Mutating a minibinder against the outer membrane chaperone Skp

The target was the outer membrane chaperone Skp from a Vulcanimicrobiota bacterium.

Target sequence: MKRLLILTATLAAMAGCSSQPATVATLDVTRIQANWPKFINYSNQLASDTDAIQRSGASVRQKQQQLDALRRRYVSMQDEVTGDVRNAAAQVANDKHLRLVVTRQFVGYGGIDITPDVEKILRITEKPSPKP

Starting minibinder sequence: EDFRVVYRDDNILIISFYNPDDDDDLVFVVIEKIDDDHARVTVYFDDDDRSFEFDVYRFEIGDGPIFFIIGYDGRRRLSLENLEVIARYALKQ

In silico complex, binder last:
């Protein structure tokens, strides 16, 4: 019955607009990763270093040891970028008085998309999707 | 939804509820505390032999804790309200 006290516009939430319960933030991590120069640069660095090891004259065993060491270093880079995203998402959610953040691509029932606000903090400019 | 505590010790919490959004199917949620800010959650549906796993993280900022759910695969058997309650059980104790 709370819908009855209303400014009339807010009662239209069920009419197909995503005027959903405003208790949950959704975050599209895939979209952030695709457009974030810091993440892309770390990914390219890993790919380049991996290729160099695979093209070297080292033995198969030596290459595996070098790849394992490279991957341990890459985990540190992933921890850094994950922390950056988490800190930005927590700040946005706090500013909007939201206490839960869920990945958007796995949630079909609304929430507030905070991806653009997080991208602004991280200085991410989205590129238009490539044309087929 | 009426969430009921089925089992609790220092490291494991099991809750259950009947999900009105899924034909009142019985849901069991096993919450394993990894540390004070991280829990692993496994969800069992009574009519399904599959389980769904995800992680809940607690991050303290400003107005109080913020919970992050990571790894939830978006299956429609749990609502956002279900997830919020589960997150609060997982880390507010």
């Amino acid at each position: 019955m709370k819908r009855l006290l209303i400014l009339t516009a807010t009662l239209a939430a069920m009419a197909g607009c995503s005027s959903q319960p405003a208790t949950v933030a959704t975050l599209d991590v895939t979209r952030i990763q695709a457009n974030w120069p810091k993440f892309i640069n770390y990914s390219n660095q890993l790919a380049s270093d991996t290729d160099a090891i695979q093209r070297s004259g080292a033995s198969v065993r030596q290459k595996q040891q070098q790849l394992d060491a490279l991957r341990r270093r890459y985990v540190s880079m992933q921890d850094e970028v994950t922390g950056d995203v988490r800190n930005a998402a927590a700040q946005v959610a706090n500013d909007k008085h939201l206490r839960l953040v869920v990945t958007r691509q796995f949630v079909g029932y609304g929430g507030i998309d905070i991806t653009p606000d997080v991208e602004k903090i991280l200085r991410i400019t989205e590129k238009p999707s490539p044309k087929p | 939804e009426d969430f009921r505590v089925v089992y609790r010790d220092d490291n494991i919490l099991i809750i259950s509820f009947y999900n009105p959004d899924d034909d009142d199917d019985l849901v069991f949620v096993v919450i394993e505390k990894i540390d004070d800010d991280h829990a692993r959650v496994t969800v069992y549906f009574d009519d399904d032999d599959r389980s769904f796993e995800f992680d809940v993280y607690r991050f303290e900022i400003g107005d109080g804790p913020i919970f992050f759910i990571i790894g939830y695969d978006g299956r429609r058997r749990l609502s956002l309200e279900n997830l919020e309650v589960i997150a609060r059980y997982a880390l507010k104790q």

All structures and all changes in binding described here were computed predictions, and none was checked by experiment.

The first variant carried Y44D, in strand 4 of the binder, where the tyrosine had no lasting contact with the target. Predicted affinity was essentially unchanged, and the starting design remained the parent, the design on which the next variant was built and against which it was judged. The aspartate made no lasting contact either, which probably explains the tolerance. Binder F54 and I69 came to rest against target F106, without evident benefit.

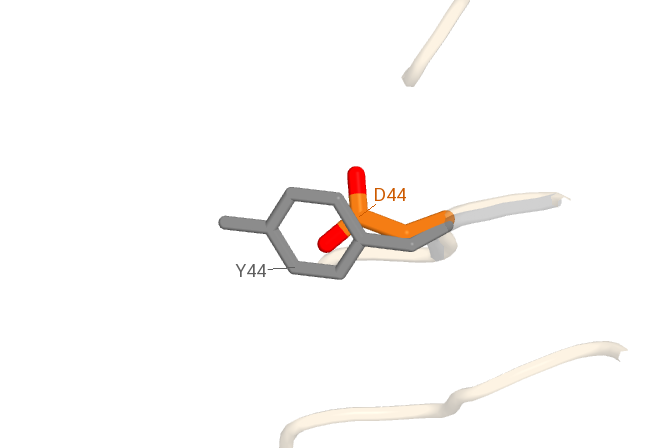
Y44D is shown with the old side chain in gray and the new one in orange; target residues, blue in these close-ups, are too distant to appear here. These views use one predicted model apiece and draw its polar contacts as dashes; the text goes by what most predictions agree on, which may be fewer bonds.

G71V changed a binder loop glycine just beyond strand 6 that had no stable contact with the target. Predicted binding was stronger, and this variant became the parent. V71 made a backbone hydrogen bond to target T103 and lay against target F106. Binder F52 also reached F106, binder I70 met target T103, and binder F68 exchanged target A90 for L27, while binder P65 lost its backbone hydrogen bond to target R99. Valine favors an extended backbone, so it probably prolonged the pairing of strand 6 with the target's strand while giving the F106 ring a nonpolar neighbor.

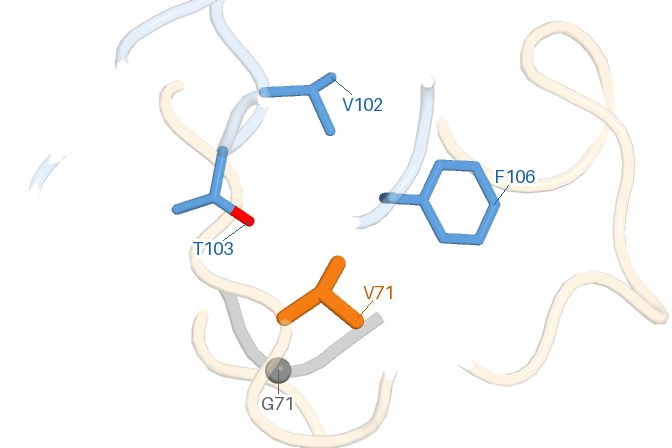
G71V is shown with target V102, T103 and F106.

V71K+L83F altered that valine together with L83 in binder helix 1, both of which touched target F106. Predicted affinity fell, and the parent was kept. Both new residues still reached F106, and K71 retained the backbone bond to target T103, but the binder shifted and its L80 lost contact with F106. A charge beside the aromatic ring may have been unfavorable, or the larger phenylalanine may have crowded the patch. The variant did not separate these possibilities.

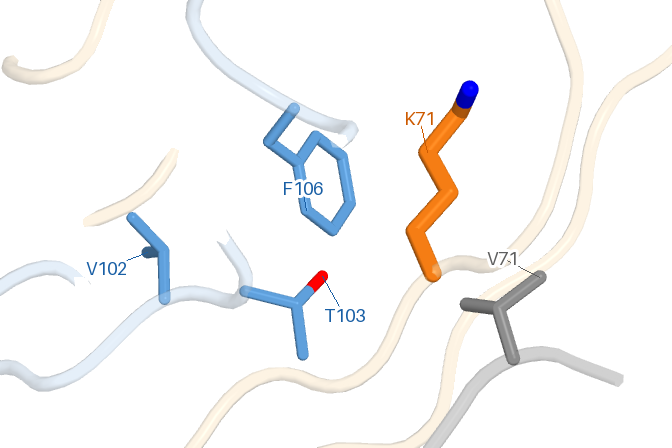
V71K is shown with target V102, T103 and F106.

In I70T+L78I, two binder loop residues changed: I70, which rested on target T103, and L78, which only grazed target F106. Predicted binding stayed about level, so neither mutation was carried forward. T70 and I78 made much the same contacts as their predecessors. In a shifted pose, binder I69 gained target V102, while binder R76 lost a hydrogen bond to the backbone of F106 and binder L80 drew away from that residue. These gains and losses may have offset one another.

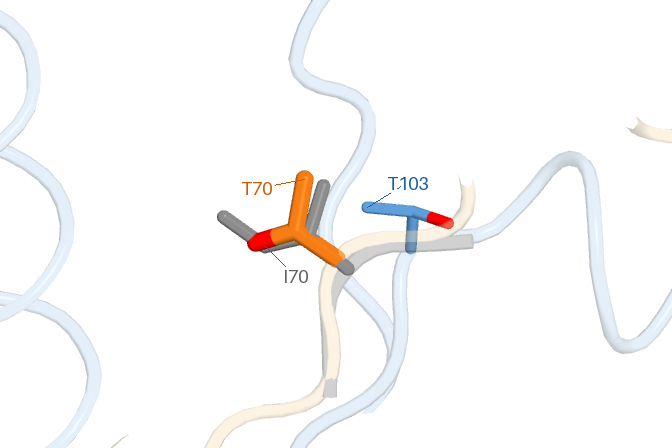
I70T is shown beside target T103.

F68K replaced a phenylalanine in binder strand 6 that sat against target L27, R86, A89 and V101. The mutation was predicted to destabilize the complex severely and was dropped. The binder could no longer be placed reliably, so no contacts could be assigned to the lysine. The old surroundings suggest a reason: a positive charge would have been partly buried among nonpolar side chains and close to the like charge of target R86.

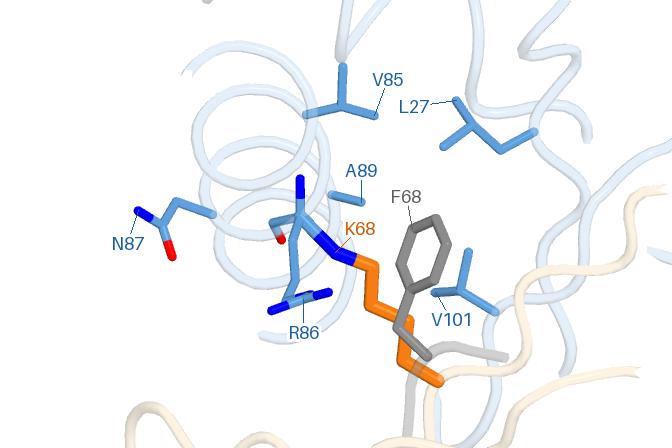
F68K is shown with target L27, V85, R86, N87, A89 and V101.

F59Y+F68R changed the same position along with F59 in binder strand 5, which lay on target R86, N87 and A90. Predicted affinity decreased sharply, and the parent stood. Again no trustworthy arrangement of the complex emerged. The effect of F59Y could not be separated, but the resemblance to F68K suggested that the positive charge at binder position 68 was the main difficulty.

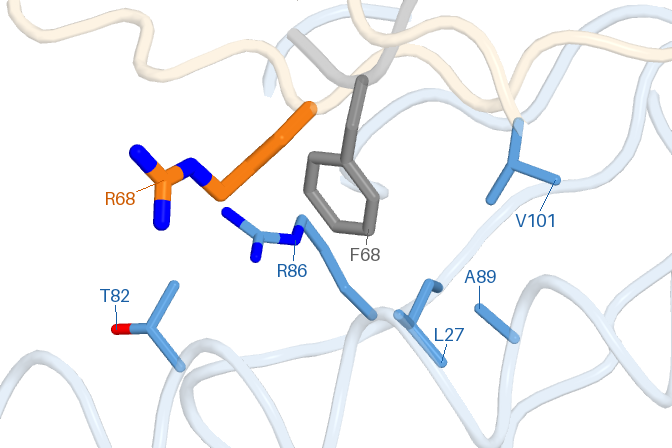
F68R is shown with target L27, T82, R86, A89 and V101.

I66E put a glutamate into binder strand 6, where the isoleucine had touched target A93, N94 and R99. Predicted binding was weaker, and the mutation was discarded. E66 found no steady partner, despite its potential to pair with R99. The binder moved so that its F67 lay on target A90, A93 and N94. Meanwhile binder F52 left target F106, binder F59 left target N87, and binder I61 lost its backbone bond to R99. The site probably favored a nonpolar side chain over a carboxylate, which is costly to remove from water.

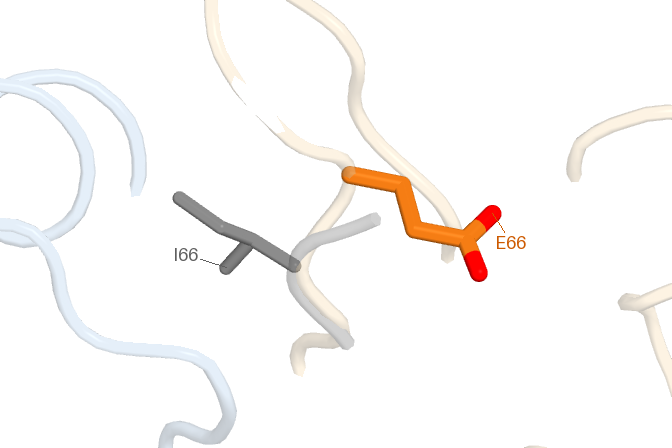
I66E is shown with no target residue near enough to be drawn.

I61F+I66V+F68T changed three binder residues facing the target helix. Loop residue I61 had touched target A90 and N94 and made a backbone bond to R99. I66 had touched target A93, N94 and R99, and F68 had touched target L27, R86, A89 and V101. Predicted affinity rose, and all three mutations joined G71V in the new parent.

F61 spread over target A90, Q91 and N94, V66 met A90, N94 and R99, and T68 met A90 and V101. The pose shifted, bringing binder F54 and I69 onto target F106 and binder Y72 onto target V29, while binder R76 and L80 lost their hold on F106. Smaller side chains suited to a strand may have let the binder settle differently while the new ring covered the helix, though no single mutation could be credited. Position 68 evidently did not need an aromatic ring in this setting, which fits the idea that lysine and arginine had suffered from their charge.

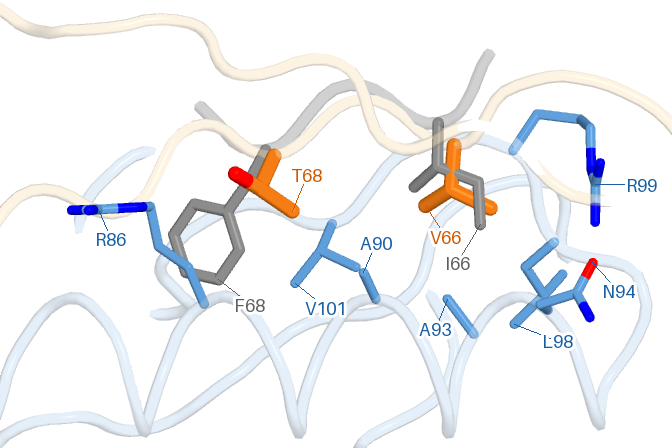
I66V and F68T are shown with target R86, A90, A93, N94, L98, R99 and V101.

F54Y+F61K+L80A was spread across the binder. F54 in strand 5 had contacted target F106, F61 had covered target A90, Q91 and N94, and L80 in helix 1 had touched target V24, V107 and G110. The combination was predicted to destabilize the complex and was not retained. Y54 and K61 kept the old partners, and K61 added a hydrogen bond to target N87. However, A80 reached only V24, and in the altered pose binder T68 lost A90. Reduced nonpolar contact may have outweighed the new hydrogen bond, although each mutation's share was unknown.

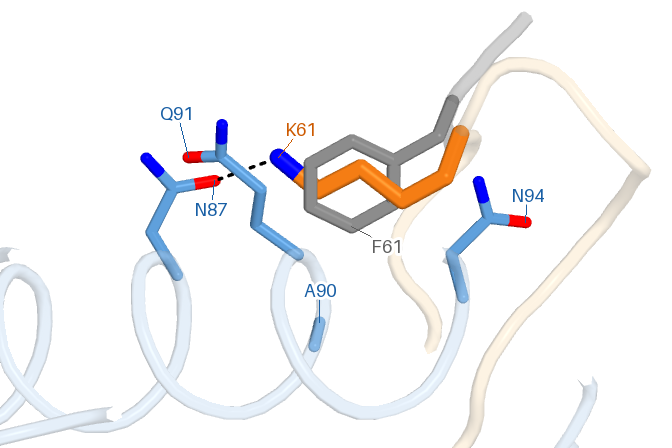
F61K is shown with target N87, A90, Q91 and N94.

F61W enlarged the binder ring that lay on target A90, Q91 and N94. Predicted affinity decreased, so phenylalanine stayed. Tryptophan touched the same residues, and the contacts did not explain the loss. Its larger ring may simply have fitted this part of the helix less well.

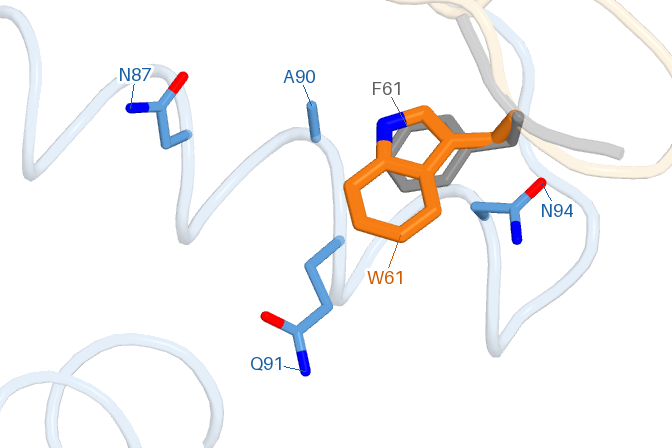
F61W is shown with target N87, A90, Q91 and N94.

F67P+I70M+R77K changed binder strand 6 and the loop after it. F67 had paired its backbone with those of target R99 and V101. I70 had brushed target L27, V29, R86 and T103, and R77 had bonded to the backbone of target Q105 while touching F106 and G108. Predicted binding was far weaker, and the parent was kept. No dependable pose remained. Proline lacks a backbone amide hydrogen and tends to disrupt strand pairing, making F67P the likeliest cause, but the other mutations could have contributed.

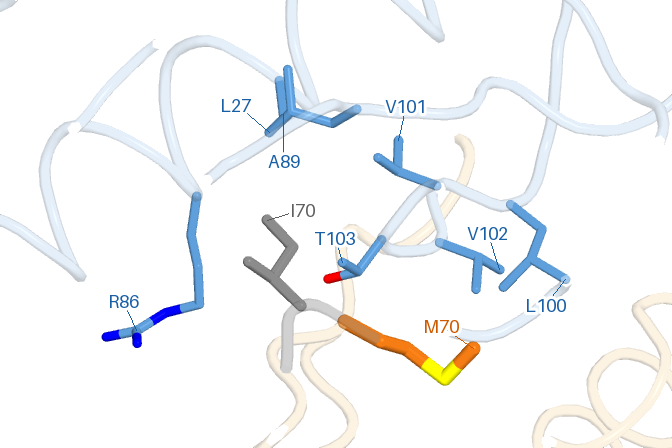
I70M is shown with target L27, R86, A89 and L100 through T103.

Y57F removed the hydroxyl from a tyrosine in binder strand 5 that leaned on target R86. There was little change in predicted affinity, and the mutation was not adopted. The pose moved, but F57 still lay against R86, suggesting that the ring sufficed for this contact.

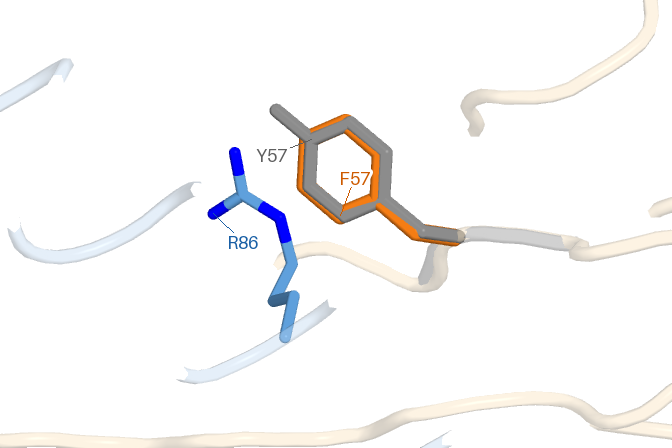
Y57F is shown beside target R86.

R76K exchanged one positive residue for another in a binder loop, where the arginine by then only skimmed target F106. Predicted binding was about the same, leaving the parent in place. The lysine's contact was equally faint, so this conservative exchange probably had little to disturb.

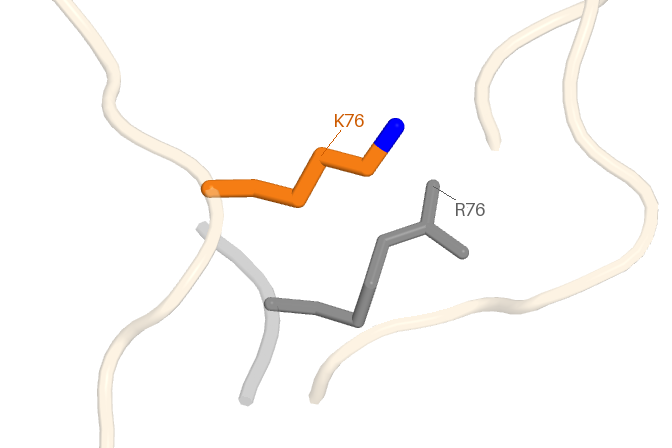
R76K is shown with no target residue close enough to appear.

F67Y+S79P altered binder F67, whose backbone paired with target R99 and V101, and binder S79, a loop residue just before helix 1 with no persistent target contact. Predicted affinity increased, and the variant became the parent. Y67 preserved the backbone pairing, P79 also lacked a steady target contact, and binder I70 settled against target V101. Proline may have stiffened the approach to the helix, or tyrosine may have suited the strand edge. The contacts did not establish which mutation mattered.

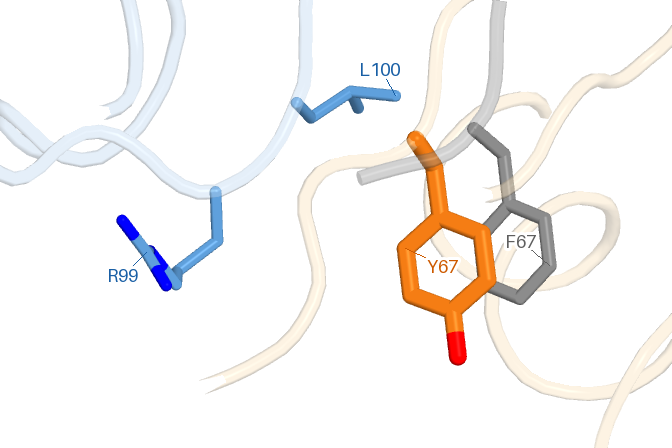
F67Y is shown with target R99 and L100.

L83H replaced a leucine in binder helix 1 that nestled against target V102, F106 and V107. With histidine there, predicted affinity fell, and the leucine was retained. The binder shifted, and H83 made only glancing contact with F106. A flat, polar ring was probably a poor substitute for leucine on this hydrophobic patch.

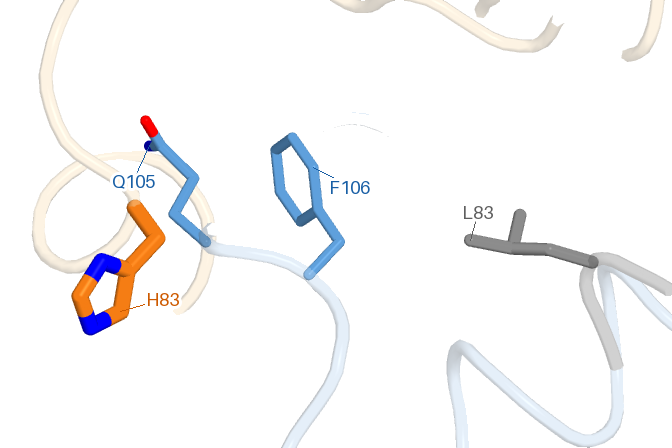
L83H is shown with target Q105 and F106.

G64R added a long side chain to a binder loop glycine whose backbone was hydrogen bonded to target R99. Predicted affinity held roughly steady, and the parent was unchanged. R64 kept that bond and also lay against R99, bringing like charges together. The added contact and the repulsion may have canceled out.

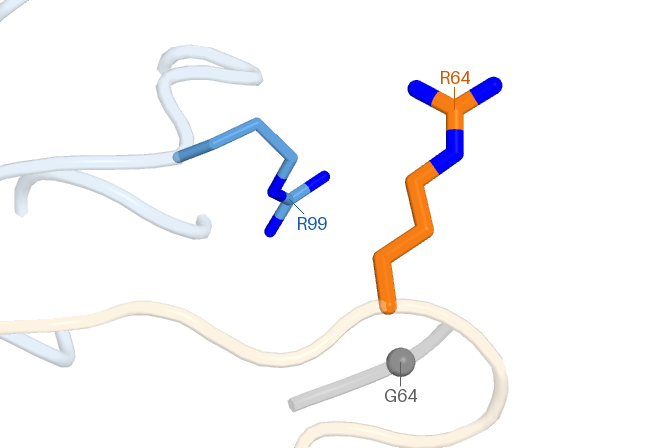
G64R is shown beside target R99.

The best design overall carried I61F+I66V+F67Y+F68T+G71V+S79P. Its predicted binding was far stronger than that of the starting design, and its interface was modelled with confidence.

Final sequence: EDFRVVYRDDNILIISFYNPDDDDDLVFVVIEKIDDDHARVTVYFDDDDRSFEFDVYRFEFGDGPVYTIIVYDGRRRLPLENLEVIARYALKQ

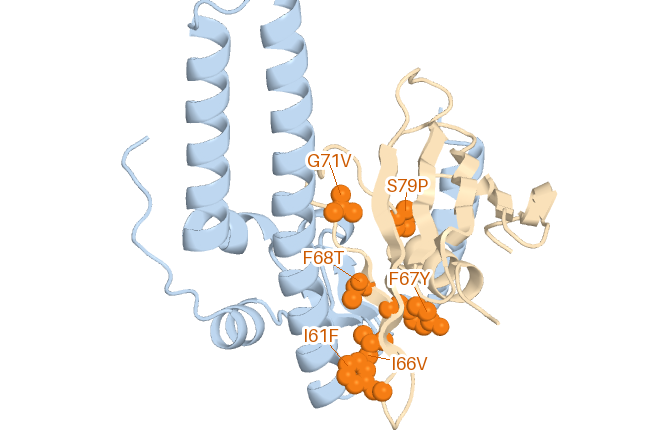
The whole final complex is shown with the target in pale blue, the binder in pale orange, and the side chains that differ from the start as orange spheres.

The predictions favored a binder that laid a strand alongside target R99 to T103, held by backbone hydrogen bonds from binder positions 64, 65, 67, 69 and 71. Valine was preferred to glycine at 71, the only gain traced to a single mutation. Phenylalanine and tyrosine both supported the pairing at 67, whereas the variant with proline there fared very poorly.

Against the target helix from R86 to N94, the predictions favored uncharged, mostly nonpolar binder side chains: aromatic rings at 57 and 59, and phenylalanine at 61 combined with valine at 66 and threonine at 68. They argued against tryptophan at 61, glutamate at 66 and especially a positive charge at 68.

Around target F106 and its nonpolar neighbors V24, V102 and V107, the favored binder offered a hydrophobic cluster of F52, F54, I69, V71, L78, L80 and L83. Histidine at 83 weakened predicted binding, as did combinations containing lysine at 71, phenylalanine at 83 or alanine at 80. The mutations tried at binder positions 44, 64 and 76 made little difference. Overall, the predictions favored an unbroken strand pairing flanked by closely fitting nonpolar side chains, with charges kept out of the packed center.